The target is methylmalonyl-CoA epimerase from Bacillales.

Target sequence: MNPFLKKVDHVGIAVHSIEERLPYYQDLLGFELTEMDCLVQQEVKVAFLSSGEIDIELLEPIRDGGAVARFLSRKGEGIHHFALQVDDLESCLQAVNEKNASACLGPPVPGARGRTVAFLDPKLFGGVLVELCQRKNERCAE

Starting nanobody, numbered sequentially rather than by an antibody scheme: QVQLVETGGGLVQPGGSLRLSCTASGFTDDILYWTWYRQAPGKQRELVAVIIVALNVTNYTDSVRGRFTISRDNTKNMVYLQMNSLKPEDTAVYYCNVDRDGSWGQGTQVTVSS

Backbone model:
């Protein structure tokens, strides 16, 4: 077993409109909106929702030609990717690389919410995009 | 059968720029990601850049981060590598790939020398 994998960090869901979908998560399921951001390089607007242990990331395209816009046009609204929380991303990737040296699509990079992320080869997962996500757990930095 | 054609290489002075292009044909219906690799003489092929189609997420090896930019044209099944601030250590044959397919193109030579 990989001892560094903890839990699902978040599920990313492609939507046509965050404004349209947000009330169902908040009012019906009790999620709390914790952050909204515009990721200009990915051409996507994101909203993070939390119910404590469960995070949802809603992804809305900001332009017709972006990656999420293409996802919506080909597959409709739905689950776009999911992220697994890890305590130590570098060690996790080392363990993964020892088993399959081609599994990671590049070194760790900064992600949303101040996190460090890495992506696994979606071909290995039947086309599902899997993210490994290290939370800083960095209340020690305060 | 996947066929990959790399173009745009050449001889350039340190600090210069080049733009590489890659065309893929014969692929399956959905390309999941594009990669650029490079191989210097006597060395193993190394990952340079990746773009993941589903979110347009880009990633780079540390030695090129901030200098190289991977991008793609969704309408043409093409991927590009804009290389700026070139250094002699960037000298290599550059290859593209899709979904880590087993087929490789002939690559395009990039030579950076004063």
């Amino acid at each position: 077993m990989n001892p560094f994998l903890k839990k699902v960090d978040h599920v990313g869901i492609a939507v046509h409109s965050i404004e349209e979908r947000l009330p169902y998560y908040q009012d019906l399921l009790g999620f709390e909106l914790t952050e909204m951001d515009c990721l200009v390089q990915q051409e996507v607007k994101v909203a993070f929702l939390s119910s404590g242990e469960i995070d949802i990331e809603l992804l809305e395209p900001i332009r017709d030609g972006g990656a999420v816009a293409r996802f919506l046009s080909r597959k409709g609204e739905g689950i776009h990717h999911f992220a697994l929380q890890v305590d130590d991303l570098e060690s996790c990737l080392q363990a993964v690389n020892e088993k399959n040296a081609s599994a990671c699509l590049g070194p760790p990079v900064p992600g949303a919410r101040g996190r460090t992320v890495a992506f696994l080869d979606p071909k290995l997962f039947g086309g599902v995009l899997v993210e490994l996500c290290q939370r800083k757990n960095e209340r020690c930095a305060e | 059968q996947v066929q990959l054609v790399e173009t745009g290489g050449g001889l350039v002075q340190p600090g210069g720029s080049l733009r590489l292009s890659c065309t893929a044909s014969g692929f399956t219906d959905d390309i999941l990601y594009w990669t650029w690799y490079r191989q210097a003489p006597g060395k193993q092929r190394e990952l340079v850049a990746v773009i993941i189609v589903a979110l347009n997420v880009t990633n780079y090896t540390d030695s090129v981060r901030g200098r190289f930019t991977i991008s793609r044209d969704n309408t043409k099944n093409m991927v590009y590598l804009q290389m700026n601030s070139l250094k002699p250590e960037d000298t290599a044959v550059y290859y593209c790939n899709v979904d880590r397919d087993g087929s490789w193109g002939q690559g395009t030579q990039v030579t950076v020398s004063s």

All structures and outcomes here are computed predictions, and none comes from an experiment.

## Candidate 1: V53W

V53W, in the nanobody's CDR2, is predicted to diminish binding relative to the starting design. Val53 only grazes Ala67, on a target helix, and with tryptophan in its place the complex cannot be modelled reliably. The indole ring may be too bulky for this spot. The starting design remains the current lead.

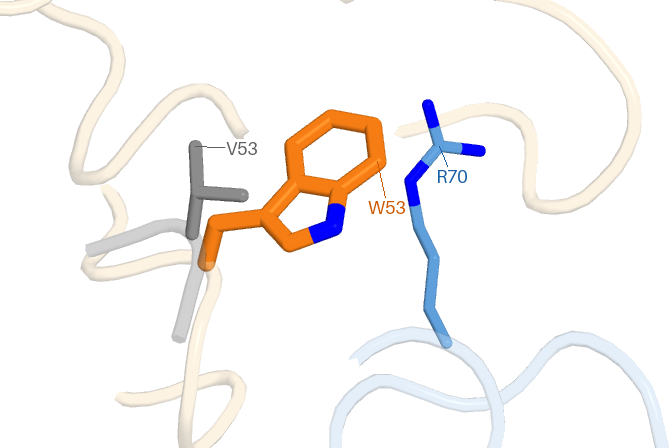
V53W near target Arg70, with the old side chain in gray, the new one in orange and the target in blue. These views use one predicted model apiece and draw its polar contacts as dashes; a bond that most other predictions lack is treated as absent in the text.

## Candidate 2: A54Q

A large boost in binding is predicted for A54Q, also in CDR2. Ala54 hydrogen-bonds to target His80 through its backbone. Gln54 keeps that bond, adds one to the backbone of His80, and rests against His80 and Phe71. Nearby, nanobody Asn56 gains a hydrogen bond to the backbone of target Gln41.

Glutamine seems to suit this site because it is long enough to reach the aromatic rings and ends in an amide that can pair with exposed backbone. This candidate becomes the current lead.

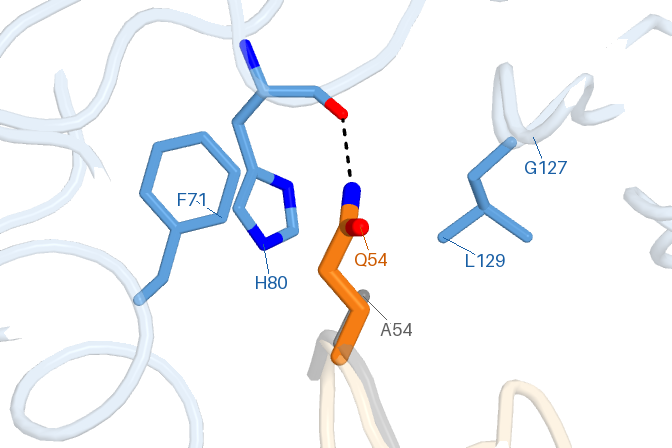
A54Q with target Phe71, His80, Gly127 and Leu129.

## Candidate 3: Y33R

The CDR1 mutation Y33R is predicted to diminish binding sharply. Tyr33 lies against target Leu105, Asp121 and Pro122 and hydrogen-bonds to Asp121, while the arginine variant has no dependable placement on the target. Arginine might look like a good partner for aspartate, but a flexible, charged chain is probably a poor substitute for a ring against leucine and proline. Tyr33 stays.

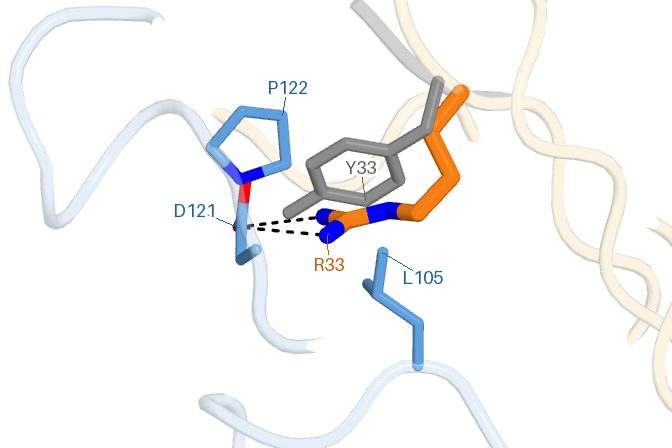
Y33R with target Leu105, Asp121 and Pro122.

## Candidate 4: Q54G

With Q54G, predicted binding falls far below that of the current lead. Glycine removes the side chain that meets target Phe71 and His80, and no trustworthy model of the complex emerges. It could still make a backbone hydrogen bond in principle, so the likely costs are the lost side-chain contacts and a floppier CDR2. Gln54 is kept.

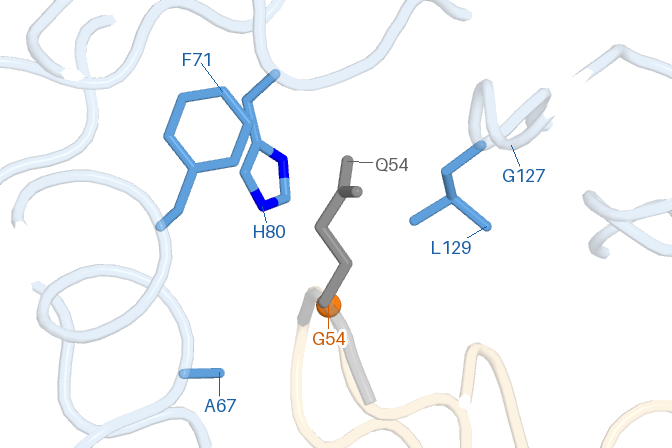
Q54G with target Ala67, Phe71, His80, Gly127 and Leu129.

## Candidate 5: N59E

N59E, in CDR2, is expected to diminish binding greatly. Asn59 sits against Gly106 and Pro107 in a target loop and hydrogen-bonds to the backbone of Leu105 and Pro107. The glutamate variant's position on the target is uncertain. An amide can donate hydrogen bonds to backbone carbonyls, whereas a carboxylate cannot and tends to repel them, which may explain the loss. The current lead is unchanged.

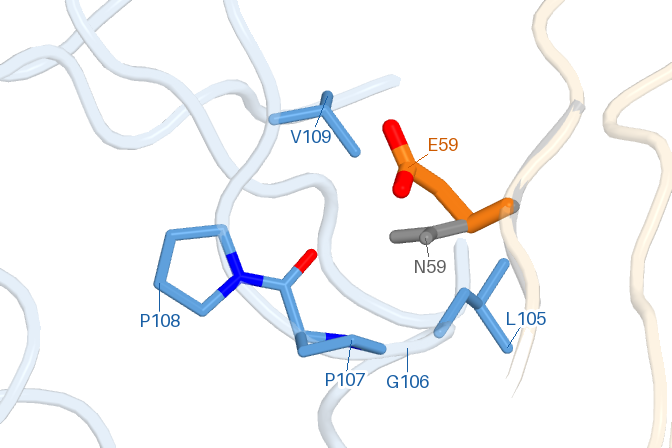
N59E laid onto the earlier design's pose, beside the target stretch from Leu105 to Val109.

## Candidate 6: I52T

I52T is predicted to diminish binding by a wide margin. Ile52, in CDR2, nestles against a hydrophobic patch formed by target Leu105, Phe119 and Leu129. With threonine, the prediction does not settle on a convincing complex. Threonine is branched like isoleucine but smaller, and it would probably bury a hydroxyl among side chains that offer it no partner. Ile52 is retained.

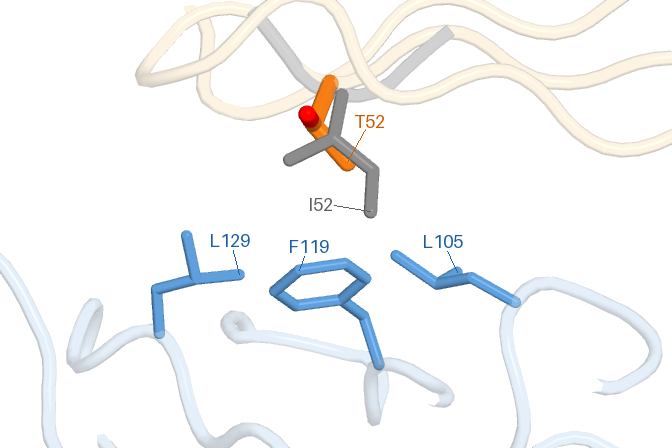
I52T with target Leu105, Phe119 and Leu129.

## Candidate 7: Y33N

Binding is predicted to diminish steeply with Y33N. Asn33 still hydrogen-bonds to target Asp121, but the tyrosine's close fit against Leu105, Asp121 and Pro122 is gone. Nanobody Gln54 also shifts, giving up its packing against Phe71 and His80 and its bond to the His80 backbone. It instead touches Leu129 and bonds to the backbone of Gly127.

The bond to Asp121 thus appears insufficient by itself, and the ring may also help hold the neighboring loop in register. The mutation is dropped.

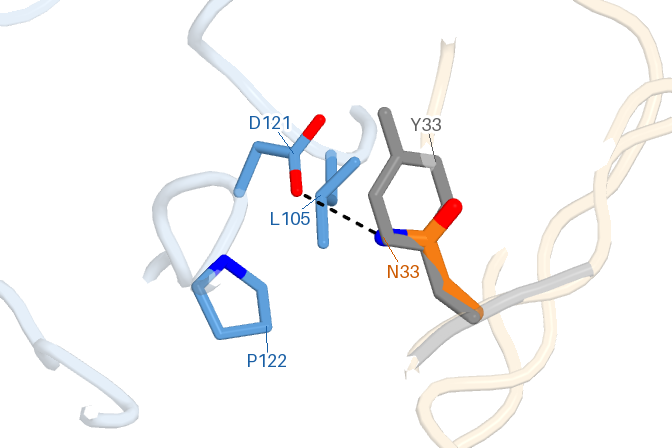
Y33N with target Leu105, Asp121 and Pro122.

## Candidate 8: V57F

The CDR2 mutation V57F is predicted to boost binding. Val57 contacts target Phe119, and Phe57 keeps that contact while extending to Val109. Both target residues lie on strands, and the larger ring plausibly covers more of their nonpolar surface.

Elsewhere, nanobody Gln54 gains contact with target Leu129, and nanobody Asp99 loses its backbone hydrogen bond to Lys123. The current lead now carries A54Q/V57F.

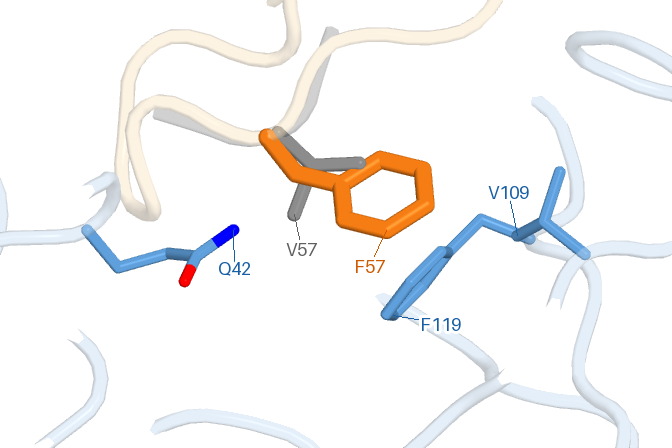
V57F with target Gln42, Val109 and Phe119.

## Candidate 9: Y33P

Y33P brings a large drop in predicted binding, and the current lead stands. The tyrosine's contacts with target Leu105, Asp121 and Pro122 give way to a complex too uncertain to interpret. Proline has neither the reach of the aromatic ring nor a hydroxyl for Asp121, and it may distort the CDR1 backbone. Arginine, asparagine and proline differ widely, so their shared result suggests that the loss of tyrosine is the main problem.

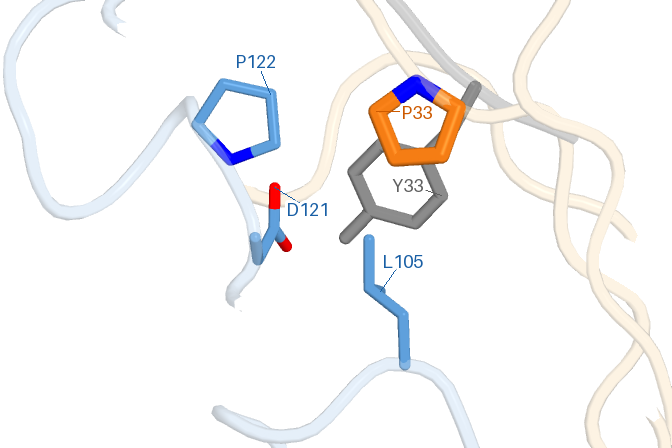
Y33P with target Leu105, Asp121 and Pro122.

## Candidate 10: N56H

For N56H in CDR2, the prediction is greatly diminished binding. Asn56 hydrogen-bonds to the backbone of target Gln41, and the histidine variant cannot be placed with confidence. Histidine can form hydrogen bonds too, but its ring is larger and presents its donors at different angles, so it may not fit where the small amide does. Asn56 stays.

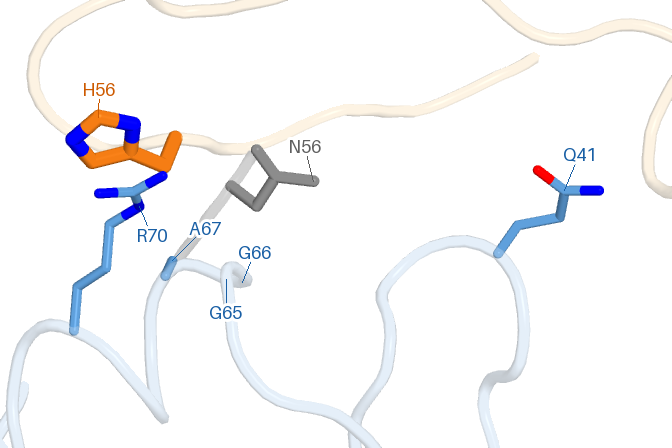
N56H with target Gln41, Gly65, Gly66, Ala67 and Arg70.

## Candidate 11: D99Y

D99Y, in CDR3, is predicted to diminish binding severely. In the current lead, Asp99 only brushes target Lys123, yet the tyrosine variant yields no reliable complex. So light a contact does not account for so large an effect. Added bulk or the loss of a negative charge near the lysine could contribute. The mutation is not kept.

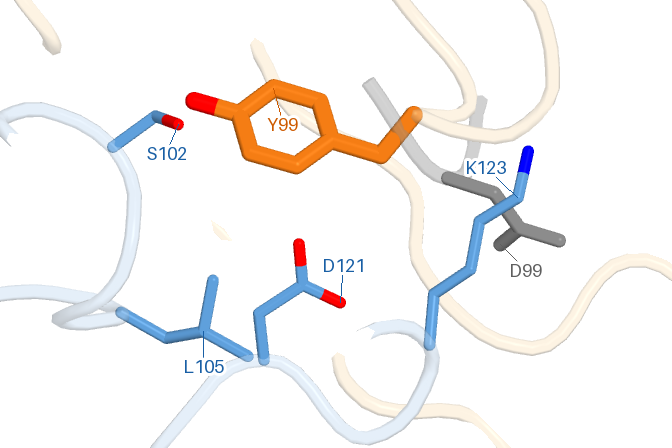
D99Y laid onto the earlier design's pose, with target Ser102, Leu105, Asp121 and Lys123.

## Candidate 12: T58Q

T58Q leaves predicted binding essentially unchanged. In the current lead, Thr58 of CDR2 hydrogen-bonds to target Gln41, whereas Gln58 makes only glancing contact with it. That bond seems to be worth little, perhaps because water can satisfy both partners about as well. With nothing gained, Thr58 remains.

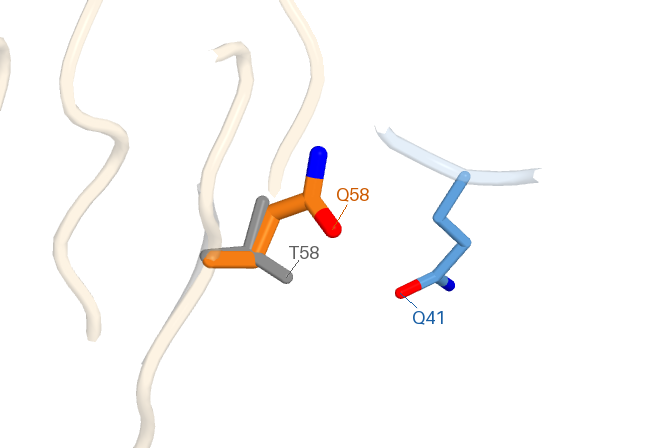
T58Q with target Gln41.

## Candidate 13: N59F

Predicted binding is much diminished by N59F. Asn59 lies against target Gly106 and bonds to the backbone of Leu105 and Pro107, while the phenylalanine variant finds no well-defined position. Its ring cannot make those hydrogen bonds and may crowd the loop. Both glutamate and phenylalanine are larger than asparagine and lack its side-chain donor, which suggests that this site needs a compact amide. Asn59 is retained.

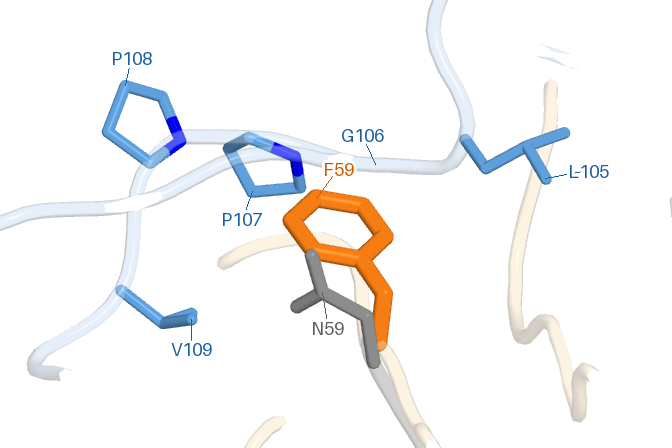
N59F laid onto the earlier design's pose, beside the target stretch from Leu105 to Val109.

## Candidate 14: I52F

I52F is predicted to diminish binding. Phe52 keeps the isoleucine's contacts with target Leu105, Phe119 and Leu129 and adds Pro122. Other nanobody residues gain contacts too: Leu32 with target Gly127, Leu47 with Leu105, and Phe57 with Val117. However, nanobody Gln54 loses touch with Leu129, Leu55 parts from Phe119, and Asn59 loses its bond to the Leu105 backbone.

The larger ring seems to push CDR2 out of its preferred fit, at a cost that the new contacts do not repay. It is tolerated better than threonine, consistent with a hydrophobic site, but the current lead keeps Ile52.

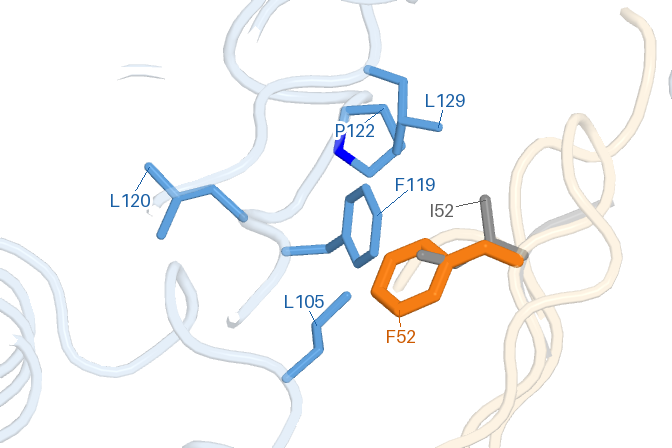
I52F with target Leu105, Phe119, Leu120, Pro122 and Leu129.

## Candidate 15: R100N

A boost in binding is predicted for the CDR3 mutation R100N. In the starting design, Arg100 forms a salt bridge with target Asp121 and bonds to the backbone of Ser102, but in the current lead it merely leans on Ser102. Asn100 makes a hydrogen bond to that serine. A short, neutral amide probably serves better here than a long, charged chain that has lost its partner. The current lead becomes A54Q/V57F/R100N.

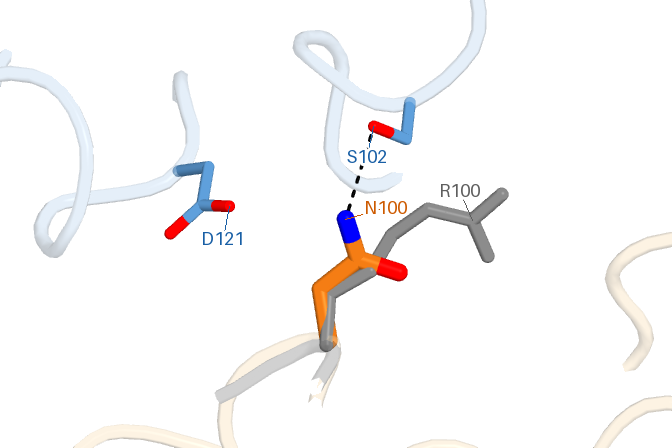
R100N with target Ser102 and Asp121.

## Candidate 16: D99A

D99A is expected to diminish binding heavily, and it is not adopted. Asp99 has only a marginal contact with target Lys123, but the alanine variant gives no credible complex. Since small alanine fares as poorly as large tyrosine, bulk alone is an unlikely explanation. The aspartate may shape CDR3 or supply a useful charge, although the contacts do not settle the question.

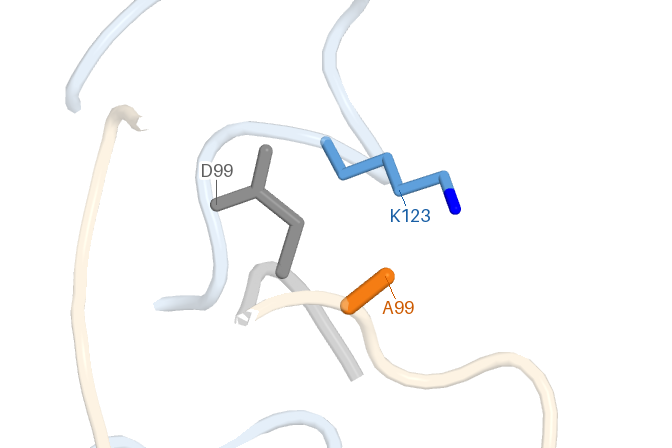
D99A laid onto the earlier design's pose, with target Lys123.

## What the target wants from a binder

The best design overall is A54Q/V57F/R100N. It is predicted to bind far better than the starting nanobody, and its interface is modelled with confidence.

Final sequence: QVQLVETGGGLVQPGGSLRLSCTASGFTDDILYWTWYRQAPGKQRELVAVIIVQLNFTNYTDSVRGRFTISRDNTKNMVYLQMNSLKPEDTAVYYCNVDNDGSWGQGTQVTVSS

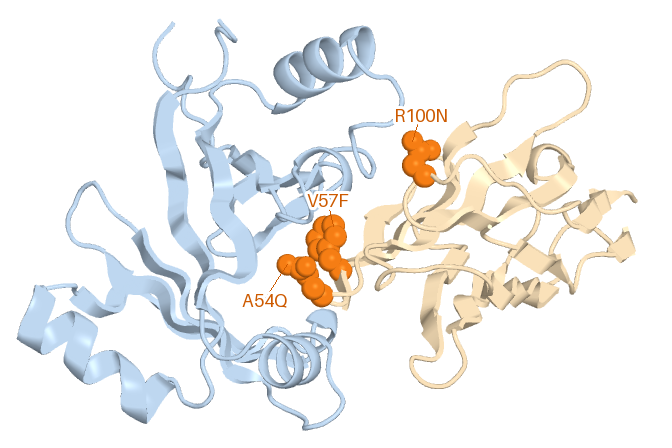
The whole final complex, with the target in pale blue, the nanobody in pale orange and the side chains that differ from the start as orange spheres.

The predictions favor a hydrophobic center with well-matched shapes. Nanobody position 52 prefers isoleucine against target Leu105, Phe119 and Leu129, and position 57 benefits from phenylalanine across Val109 and Phe119. Tyrosine at position 33 both covers Leu105 and Pro122 and bonds to Asp121.

Around this center, the predictions favor neutral amides of the right length: nanobody Gln54 at target Phe71 and His80, Asn56 at the Gln41 backbone, Asn59 along the loop from Leu105 to Pro107, and Asn100 at Ser102. Asp99 is best kept despite its faint contact, while position 58 accepts either threonine or glutamine. Nanobody Leu32, Val50 and Leu55 add packing, and Asp30 forms a salt bridge with target Arg74, but these positions are untested. So is framework Arg72, which sits close to the like charge of target Arg70.

The predictions argue against replacing Tyr33, removing the side chain at position 54, putting a small polar residue at 52 or an acid at 59, and introducing rings at 52, 53, 56 or 59. Extra bulk is favored only where there appears to be room for it, as at positions 54 and 57.